# Editing a minibinder against a nucleotidyltransferase domain protein

The target was a nucleotidyltransferase domain-containing protein from the Terrabacteria group, and the sequence used may represent a single domain of it. The site combined proline-containing loops with a strand and neighbouring helices.

Target sequence: MNRDHLAAEPVLALLGMRRTLARRLTSALEEWGVQPCHASLFGSASRGDGGTDGDIDVFLVRPPGLDAEAPGWRSDVDALSAAVLRWTGNRAGIAEVSLGDVHRLKRERPPIVENLERDAITLVGIDVHRLFAAAEG

Starting design, an 88-residue minibinder: SRRRRNAGRDYENFLEELQREARRNPEAVREVVKREIEREFREVGVSENFLSEELVEEVVRVVMRQIAARREEESEDDARRRRRRRRR

Folding the sequences together gives this model.
Amino acid sequence: MNRDHLAAEPVLALLGMRRTLARRLTSALEEWGVQPCHASLFGSASRGDGGTDGDIDVFLVRPPGLDAEAPGWRSDVDALSAAVLRWTGNRAGIAEVSLGDVHRLKRERPPIVENLERDAITLVGIDVHRLFAAAEG
Amino acid sequence: SRRRRNAGRDYENFLEELQREARRNPEAVREVVKREIEREFREVGVSENFLSEELVEEVVRVVMRQIAARREEESEDDARRRRRRRRR
């Protein structure tokens, strides 16, 4: 058996196993030149169908001091999107925000916040529950 | 050239500055990170008063982990260069 050959992996990703996809995403993120403060996998559960077909959503929080248009960051995000499509046959929805945006999300609590708190799997960085935890002073 | 001012290079300079601050005064690292988060808040119209110390500490941890990883990579590269020089 050729240990370097990964031909079987796209089939496993297409089976919608979030655990396996989370491991692949984490490995890819760990190789980024600039790592996010937080990255998580979420989605599908917010639709109430309980299935594994459809959206693969990733939530990314940029580190402080990083220009959102930094070429290395843009390239890494694009490569992640391409990798998800290659692994699963489905497109990734990437919700990319700043730390200031996270604070606004905590205050305004649009549906994405409840979805993240309920169903997100933290891939790298600050855990999703810690990211959104805090009493407003 | 103005290419040194690309956002990617600015972040590398930011990390290098944090490394220097950590060597001199570890407490100063938290203040630098806090100021950058405050800037992010201002850019989206959020009052700095909402910035919790817990968030600052979590971000410091992430940044310091990234710095440590870069130091490990540099050390591995130096070891590879020494091996290549000895083989000559």

At the start, binder helices 1 and 2 met the target loop around P64. Helix 2 and the loop after it lay against target L99, G100 and H103, while helix 3 ran from target R130 toward Q35. All structures and binding outcomes described here were computed rather than measured.

## Trial 1: E40L and F50M

Against the starting design, E40L and F50M were predicted to make a poorer binder. Binder E40, in helix 2, had touched target P64 and hydrogen-bonded to the G65 backbone, while binder loop residue F50 had rested on target H103. The variant could not be placed reliably and was dropped. Leucine's side chain cannot form that hydrogen bond and methionine lacks a ring, so either edit may have hurt.

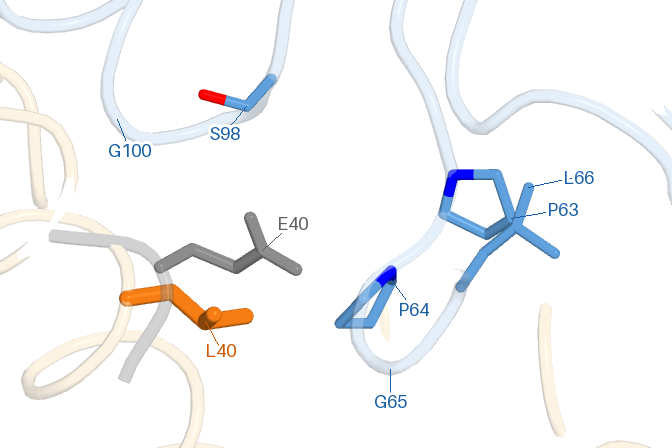
E40L overlaid on the earlier pose, with the old side chain gray, the new one orange, and target residues including P64, G65 and L66 blue. In every panel, a dashed line is a polar contact in that particular model; a bond that most other predictions lack is treated as absent in the text.

## Trial 2: F50Y and E58T

Next to the starting design, the F50Y and E58T variant was predicted to bind worse. In helix 3, binder E58 had contacted target I126 and formed a salt bridge with R130. Threonine removed that charge, while tyrosine added a hydroxyl to the ring facing target H103. With no dependable pose to suggest which mattered, both edits were discarded.

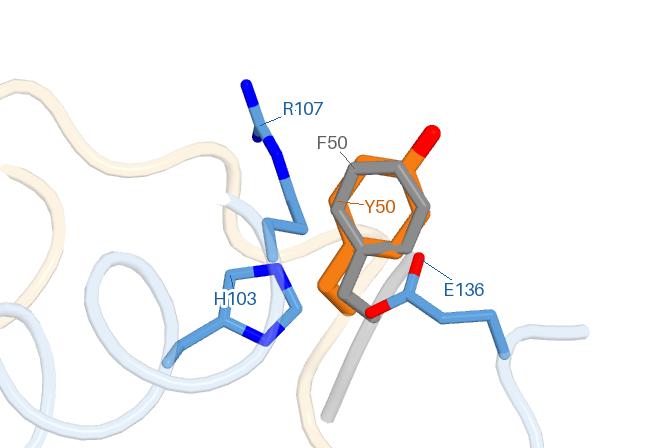
F50Y overlaid on the earlier pose, beside target H103, R107 and E136.

## Trial 3: Q66F

Once Q66F was introduced, the binder was expected to hold the target more loosely than the starting design did. Binder Q66, in helix 3, had lain against target Q35 and hydrogen-bonded to its backbone. The variant's position was uncertain, but a bulky ring unable to make that bond plausibly suited the spot poorly. Glutamine stayed.

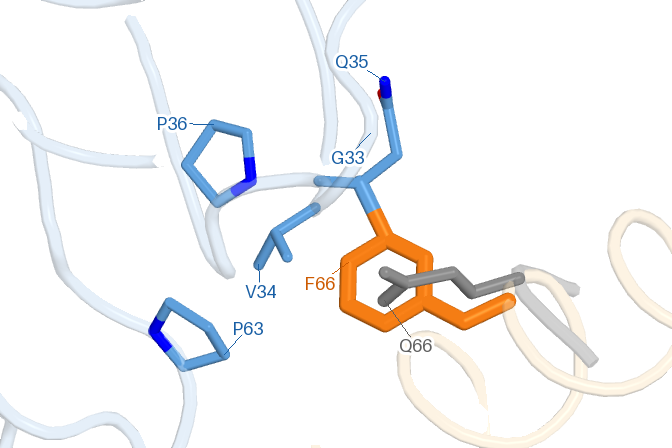
Q66F with target G33, V34, Q35, P36 and P63.

## Trial 4: V44Y

With V44Y in place, the binder was predicted to underperform the starting design. Binder V44, in helix 2, had sat against target G100, where the absence of a side chain allows a close approach. Tyrosine may have been too large there, although no trustworthy pose emerged to show it. The edit was dropped.

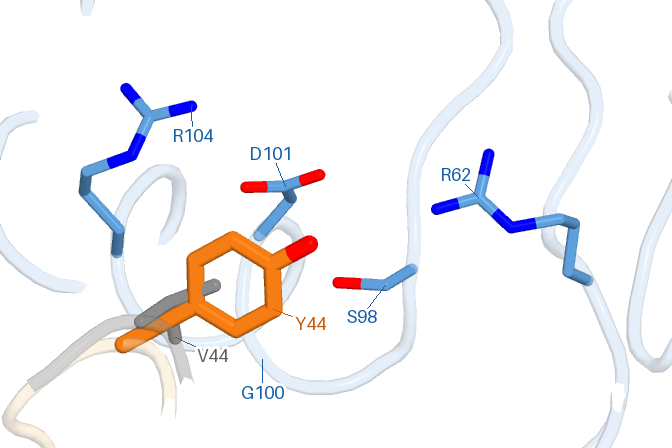
V44Y with target S98, G100, D101 and R104.

## Trial 5: A7V and E58A

Against the starting design, A7V and E58A were predicted to leave a poorer binder. Binder A7, in helix 1, had touched target D67 and A70. Valine added bulk there, while alanine at binder position 58 gave up the charge and reach used at target R130 and I126. Either could have accounted for the unresolved pose, and neither was kept.

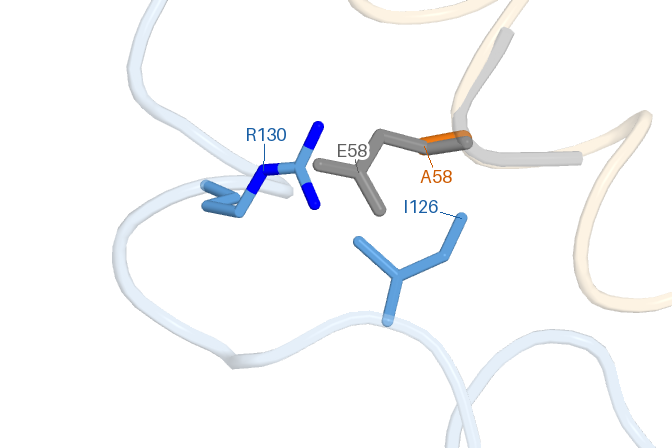
E58A with target I126 and R130.

## Trial 6: F41Y

Next to the starting design, the F41Y variant was predicted to bind far better, and it became the best design so far. In helix 2, binder F41 had covered target L99 and G100, whereas Y41 covered G100 and H103. A ring with a polar tip may suit this partly polar helix surface. No hydrogen bond from the hydroxyl to the target appeared, however, and the contacts did not explain so large a gain.

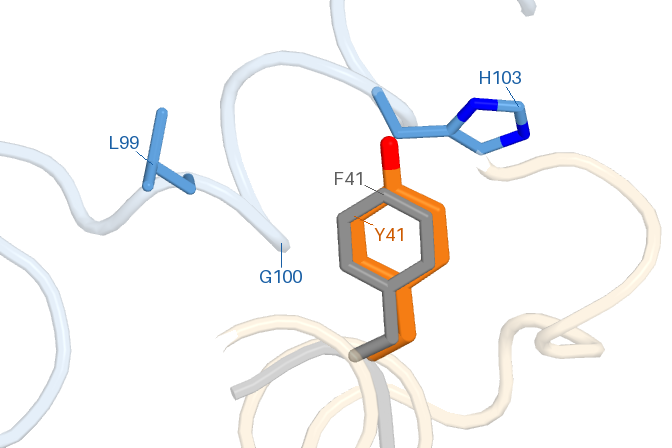
F41Y with target L99, G100 and H103.

## Trial 7: A7R and F14L

Once A7R and F14L were made in helix 1, predicted binding stayed about level with the best design so far. Binder A7 had only grazed target D67, and R7 found no lasting partner. Binder L14 kept phenylalanine's contact with target G65 but lost P64. Elsewhere, binder S52 gained a hydrogen bond to the target A134 backbone and touched G137, while binder E54 met target A134. These changes may have been minor or offsetting, and the edits were left out.

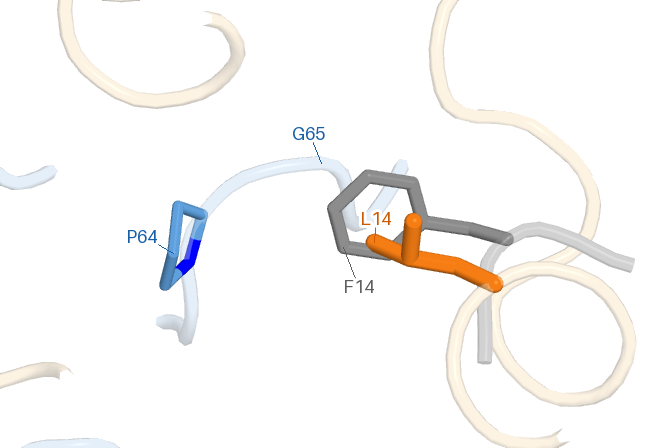
F14L with target P64 and G65.

## Trial 8: E58L and V62H

With E58L and V62H in helix 3, the binder was predicted to outperform the best design so far, and both edits were carried forward. Binder L58 lost glutamate's salt bridge but still lay against target I126 and R130. Binder V62 had only skimmed target P36, C37, G125 and I126, whereas H62 pressed against Q35 and C37 and hydrogen-bonded to the backbones of Q35 and P36. Histidine may have satisfied exposed backbone groups while leucine suited a nonpolar patch, but neither was tested alone.

Elsewhere, binder Y11 and S52 gained hydrogen bonds to the backbones of target P64 and A134 respectively, and binder L55 reached target A134. Binder F14 and V59 lost their respective contacts with target P64 and C37.

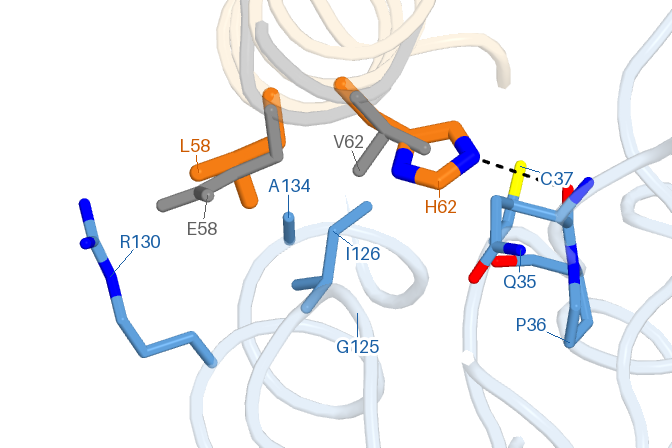
V62H and E58L with target Q35, P36, C37, I126 and R130.

## Trial 9: E40R and Y41H

Against the best design so far, E40R and Y41H were predicted to make a far poorer binder. Binder R40 hydrogen-bonded to the backbone of target L66 instead of G65, and binder H41 kept target G100 but lost H103. The binder shifted, losing the hydrogen bonds from its Y11 and S52 and the contact between its V46 and target H103. The longer, oppositely charged arginine or the smaller ring may have displaced it. Both edits were discarded.

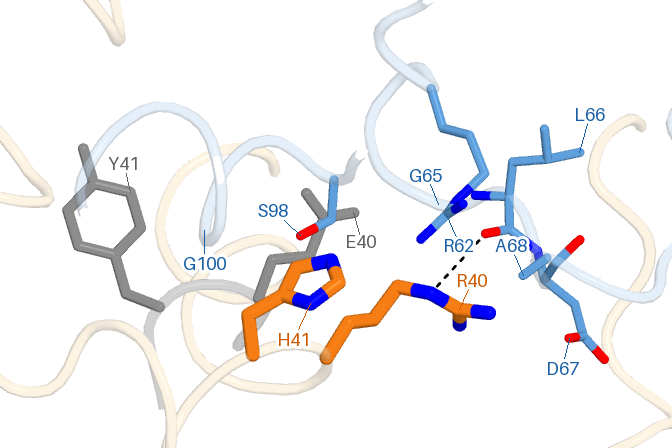
E40R and Y41H with target G65, L66, D67 and G100.

## Trial 10: A7T

Next to the best design so far, the A7T variant was predicted to bind about equally well. Binder A7 had brushed target A70, and T7 made similarly faint contact with A70 and P71. The position seemed too peripheral to contribute much, and alanine stayed.

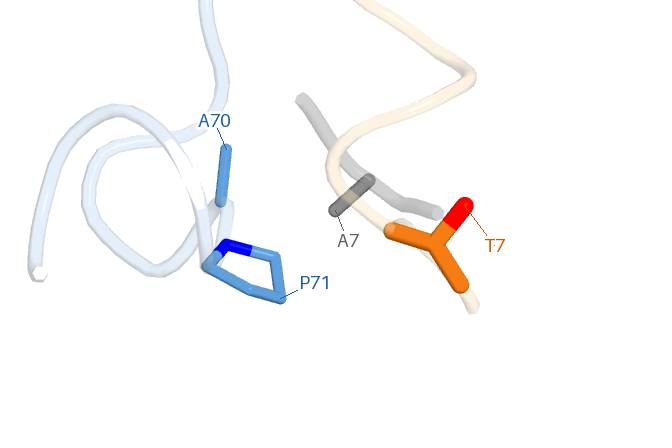
A7T with target A70 and P71.

## Trial 11: Y11F and V63R

Once Y11F and V63R were introduced, the binder was expected to bind far more loosely than the best design so far. Binder Y11, in helix 1, had nestled among target V34, P63, G65 and L66 and hydrogen-bonded to the P64 backbone. Binder V63, in helix 3, had just reached target P64. The variant had no reliable pose and was dropped. Losing the hydroxyl, crowding the loop with arginine, or both could have been responsible.

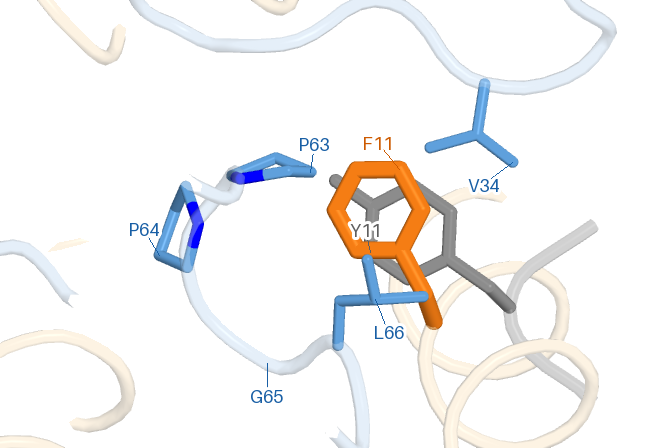
Y11F overlaid on the earlier pose, beside target V34 and P63 through L66.

## Trial 12: H62T and Q66I

With H62T and Q66I in place, the binder was predicted to fall far short of the best design so far. Binder H62 and Q66 had both hydrogen-bonded to the target backbone around Q35. Threonine may have been too short to reach it, and isoleucine has no polar side-chain group. The new contacts could not be established, and neither edit was kept.

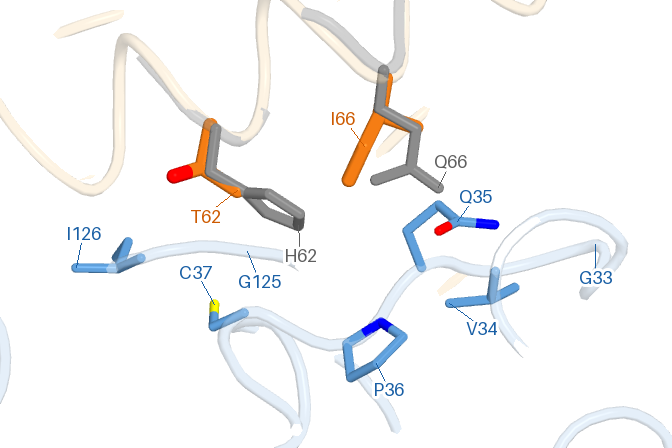
H62T and Q66I overlaid on the earlier pose, beside target Q35, P36 and C37.

## Trial 13: R61K

Against the best design so far, R61K was predicted to leave binding essentially unchanged. Binder R61, in helix 3, had sat near the likewise positive target R130, while K61 made no persistent contact. Any repulsion was probably mild, although lysine did not test removing the charge. Arginine stayed.

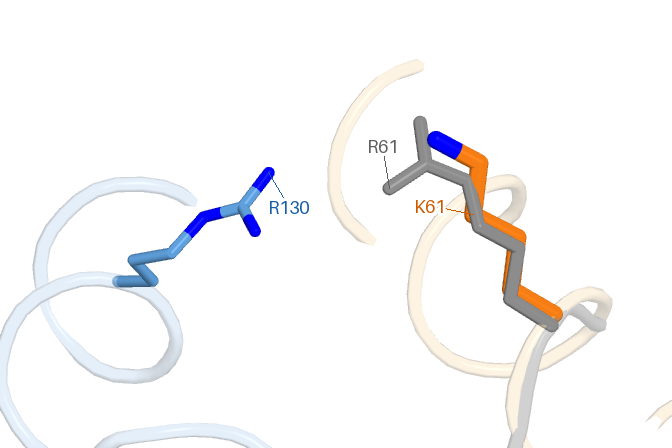
R61K with target R130.

## Trial 14: I37L and Y41F

Next to the best design so far, the I37L and Y41F variant was predicted to bind worse and was set aside. In helix 2, binder L37 touched target L99 as isoleucine had, and binder F41 kept tyrosine's contacts with target G100 and H103. The contacts therefore did not explain the decline. A role for the hydroxyl would agree with trial 6, but I37L may also have contributed.

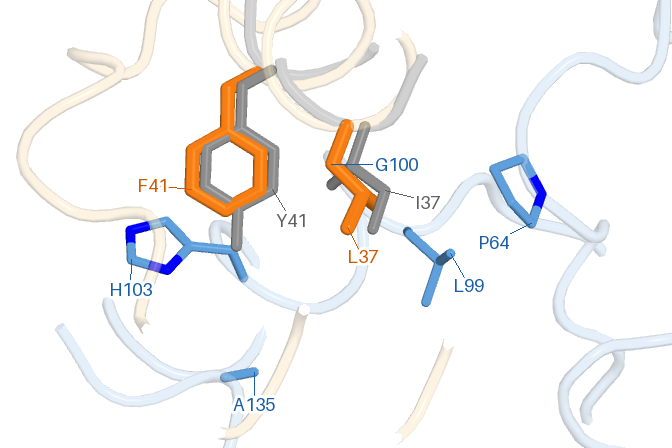
Y41F and I37L with target P64, L99, G100 and H103.

## Trial 15: G8N and L55N

Once G8N and L55N were made, the binder was expected to attach far more weakly than the best design so far. Binder G8, in helix 1, had lightly touched target P71 and G72, and binder L55, in helix 3, had rested on target A134. Asparagine may have crowded the first spot or spoiled nonpolar packing at the second. No clear pose emerged, and the pair was dropped.

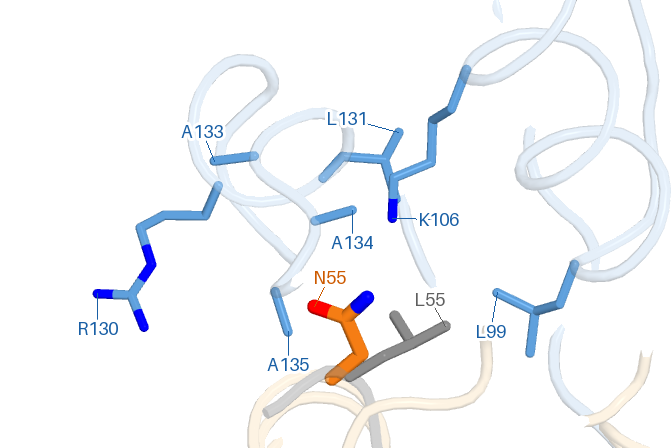
L55N with target L99, L131, A134 and A135.

## Trial 16: S52W and L55M

With S52W and L55M in place, the binder was predicted to underperform the best design so far by a wide margin. Binder loop residue S52 had hydrogen-bonded to the backbone of target A134, the residue that binder L55 also touched. Tryptophan's bulk or methionine's different shape may have disturbed this arrangement. The variant could not be positioned with confidence and was discarded.

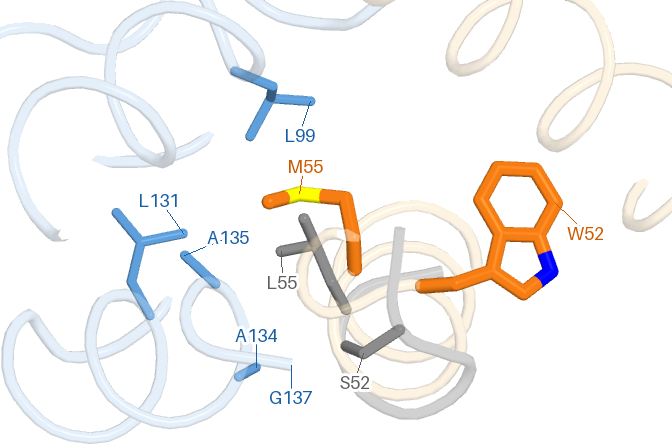
L55M and S52W overlaid on the earlier pose, beside target L131, A134 and G137.

## Trial 17: V44S and A69R

Against the best design so far, V44S and A69R were predicted to make a better binder, and both were kept. Binder V44 had leaned on target G100 and R104. S44 stayed against target G100 and hydrogen-bonded to S98 and to D101's side chain and backbone, while its own backbone bonded to target R104. In helix 3, binder A69 had lacked a steady partner, but the longer R69 lay along target Q35 and hydrogen-bonded to the E30 backbone. Binder I37 and Y41 also picked up target P64 and L99 respectively. The new polar contacts at either edited position could have supplied the gain.

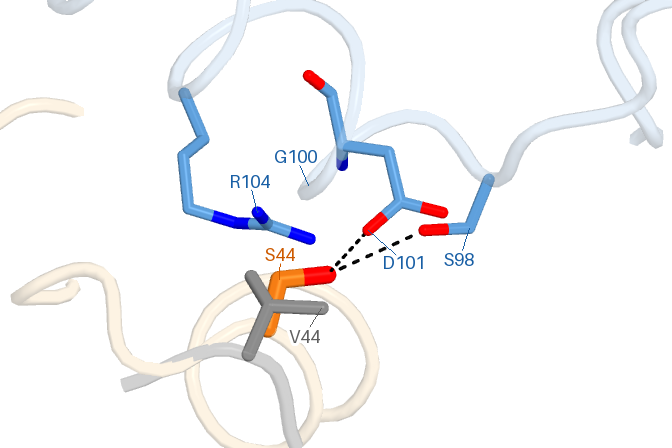
V44S with target S98, G100, D101 and R104.

## Trial 18: L55K and L58V

Next to the best design so far, the L55K and L58V variant was predicted to bind far worse. Lysine put a charge where binder L55 had met target A134, and valine shortened the side chain that had spanned target I126 and R130. Either may have undermined the packing of helix 3, though no reliable pose was available to check. Both leucines stayed.

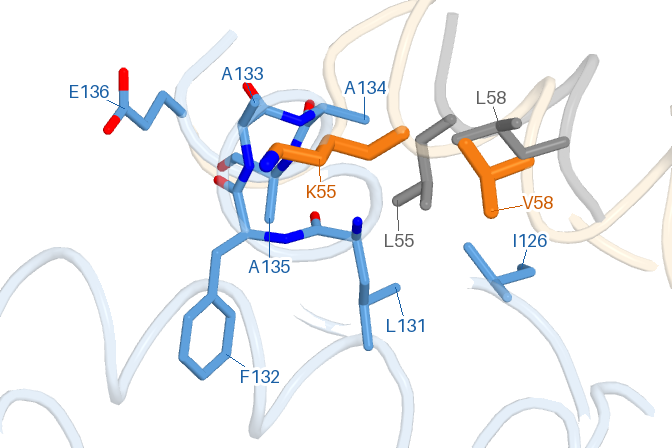
L55K and L58V overlaid on the earlier pose, beside target I126, L131 and A134.

## The final design and what the target wants

The best design overall came from trial 17 and carried F41Y, V44S, E58L, V62H and A69R. It was predicted to bind far better than the starting design, with a confidently modelled interface.

Final sequence: SRRRRNAGRDYENFLEELQREARRNPEAVREVVKREIEREYRESGVSENFLSEELVELVVRHVMRQIARRREEESEDDARRRRRRRRR

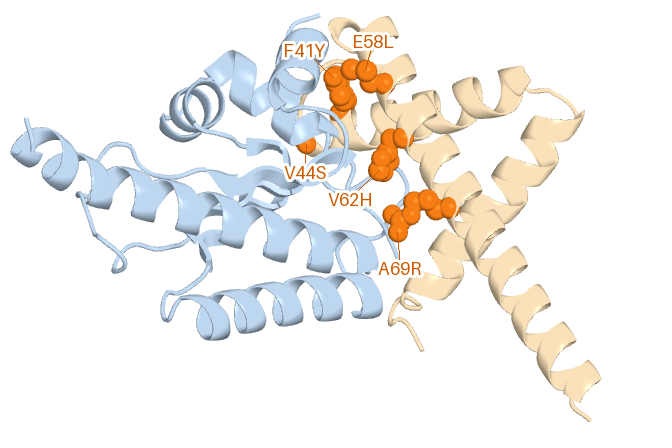
The whole final complex, with the target pale blue, the binder pale orange and the side chains that differ from the start as orange spheres.

The predictions favored a binder that combined close packing with hydrogen bonds to the target's backbone. The clearest preferences came from single edits: tyrosine over phenylalanine at binder position 41, against target G100 and H103; glutamine over phenylalanine at 66, against target Q35; and avoiding tyrosine at 44.

Paired edits, which left individual credit uncertain, pointed to a small polar serine at binder position 44, with histidine at 62 and arginine at 69 reaching the target backbone between E30 and P36. They also favored leucines at binder positions 55 and 58, against target A134 and I126, and keeping binder Y11, E40 and S52 as partners for the backbones of target P64, G65 and A134. Binder positions 7 and 61 appeared to matter little.

The predictions generally disfavored variants that removed those backbone hydrogen bonds, put large rings at binder positions 44 or 52, replaced the leucine at 55, or shortened the side chain at 58.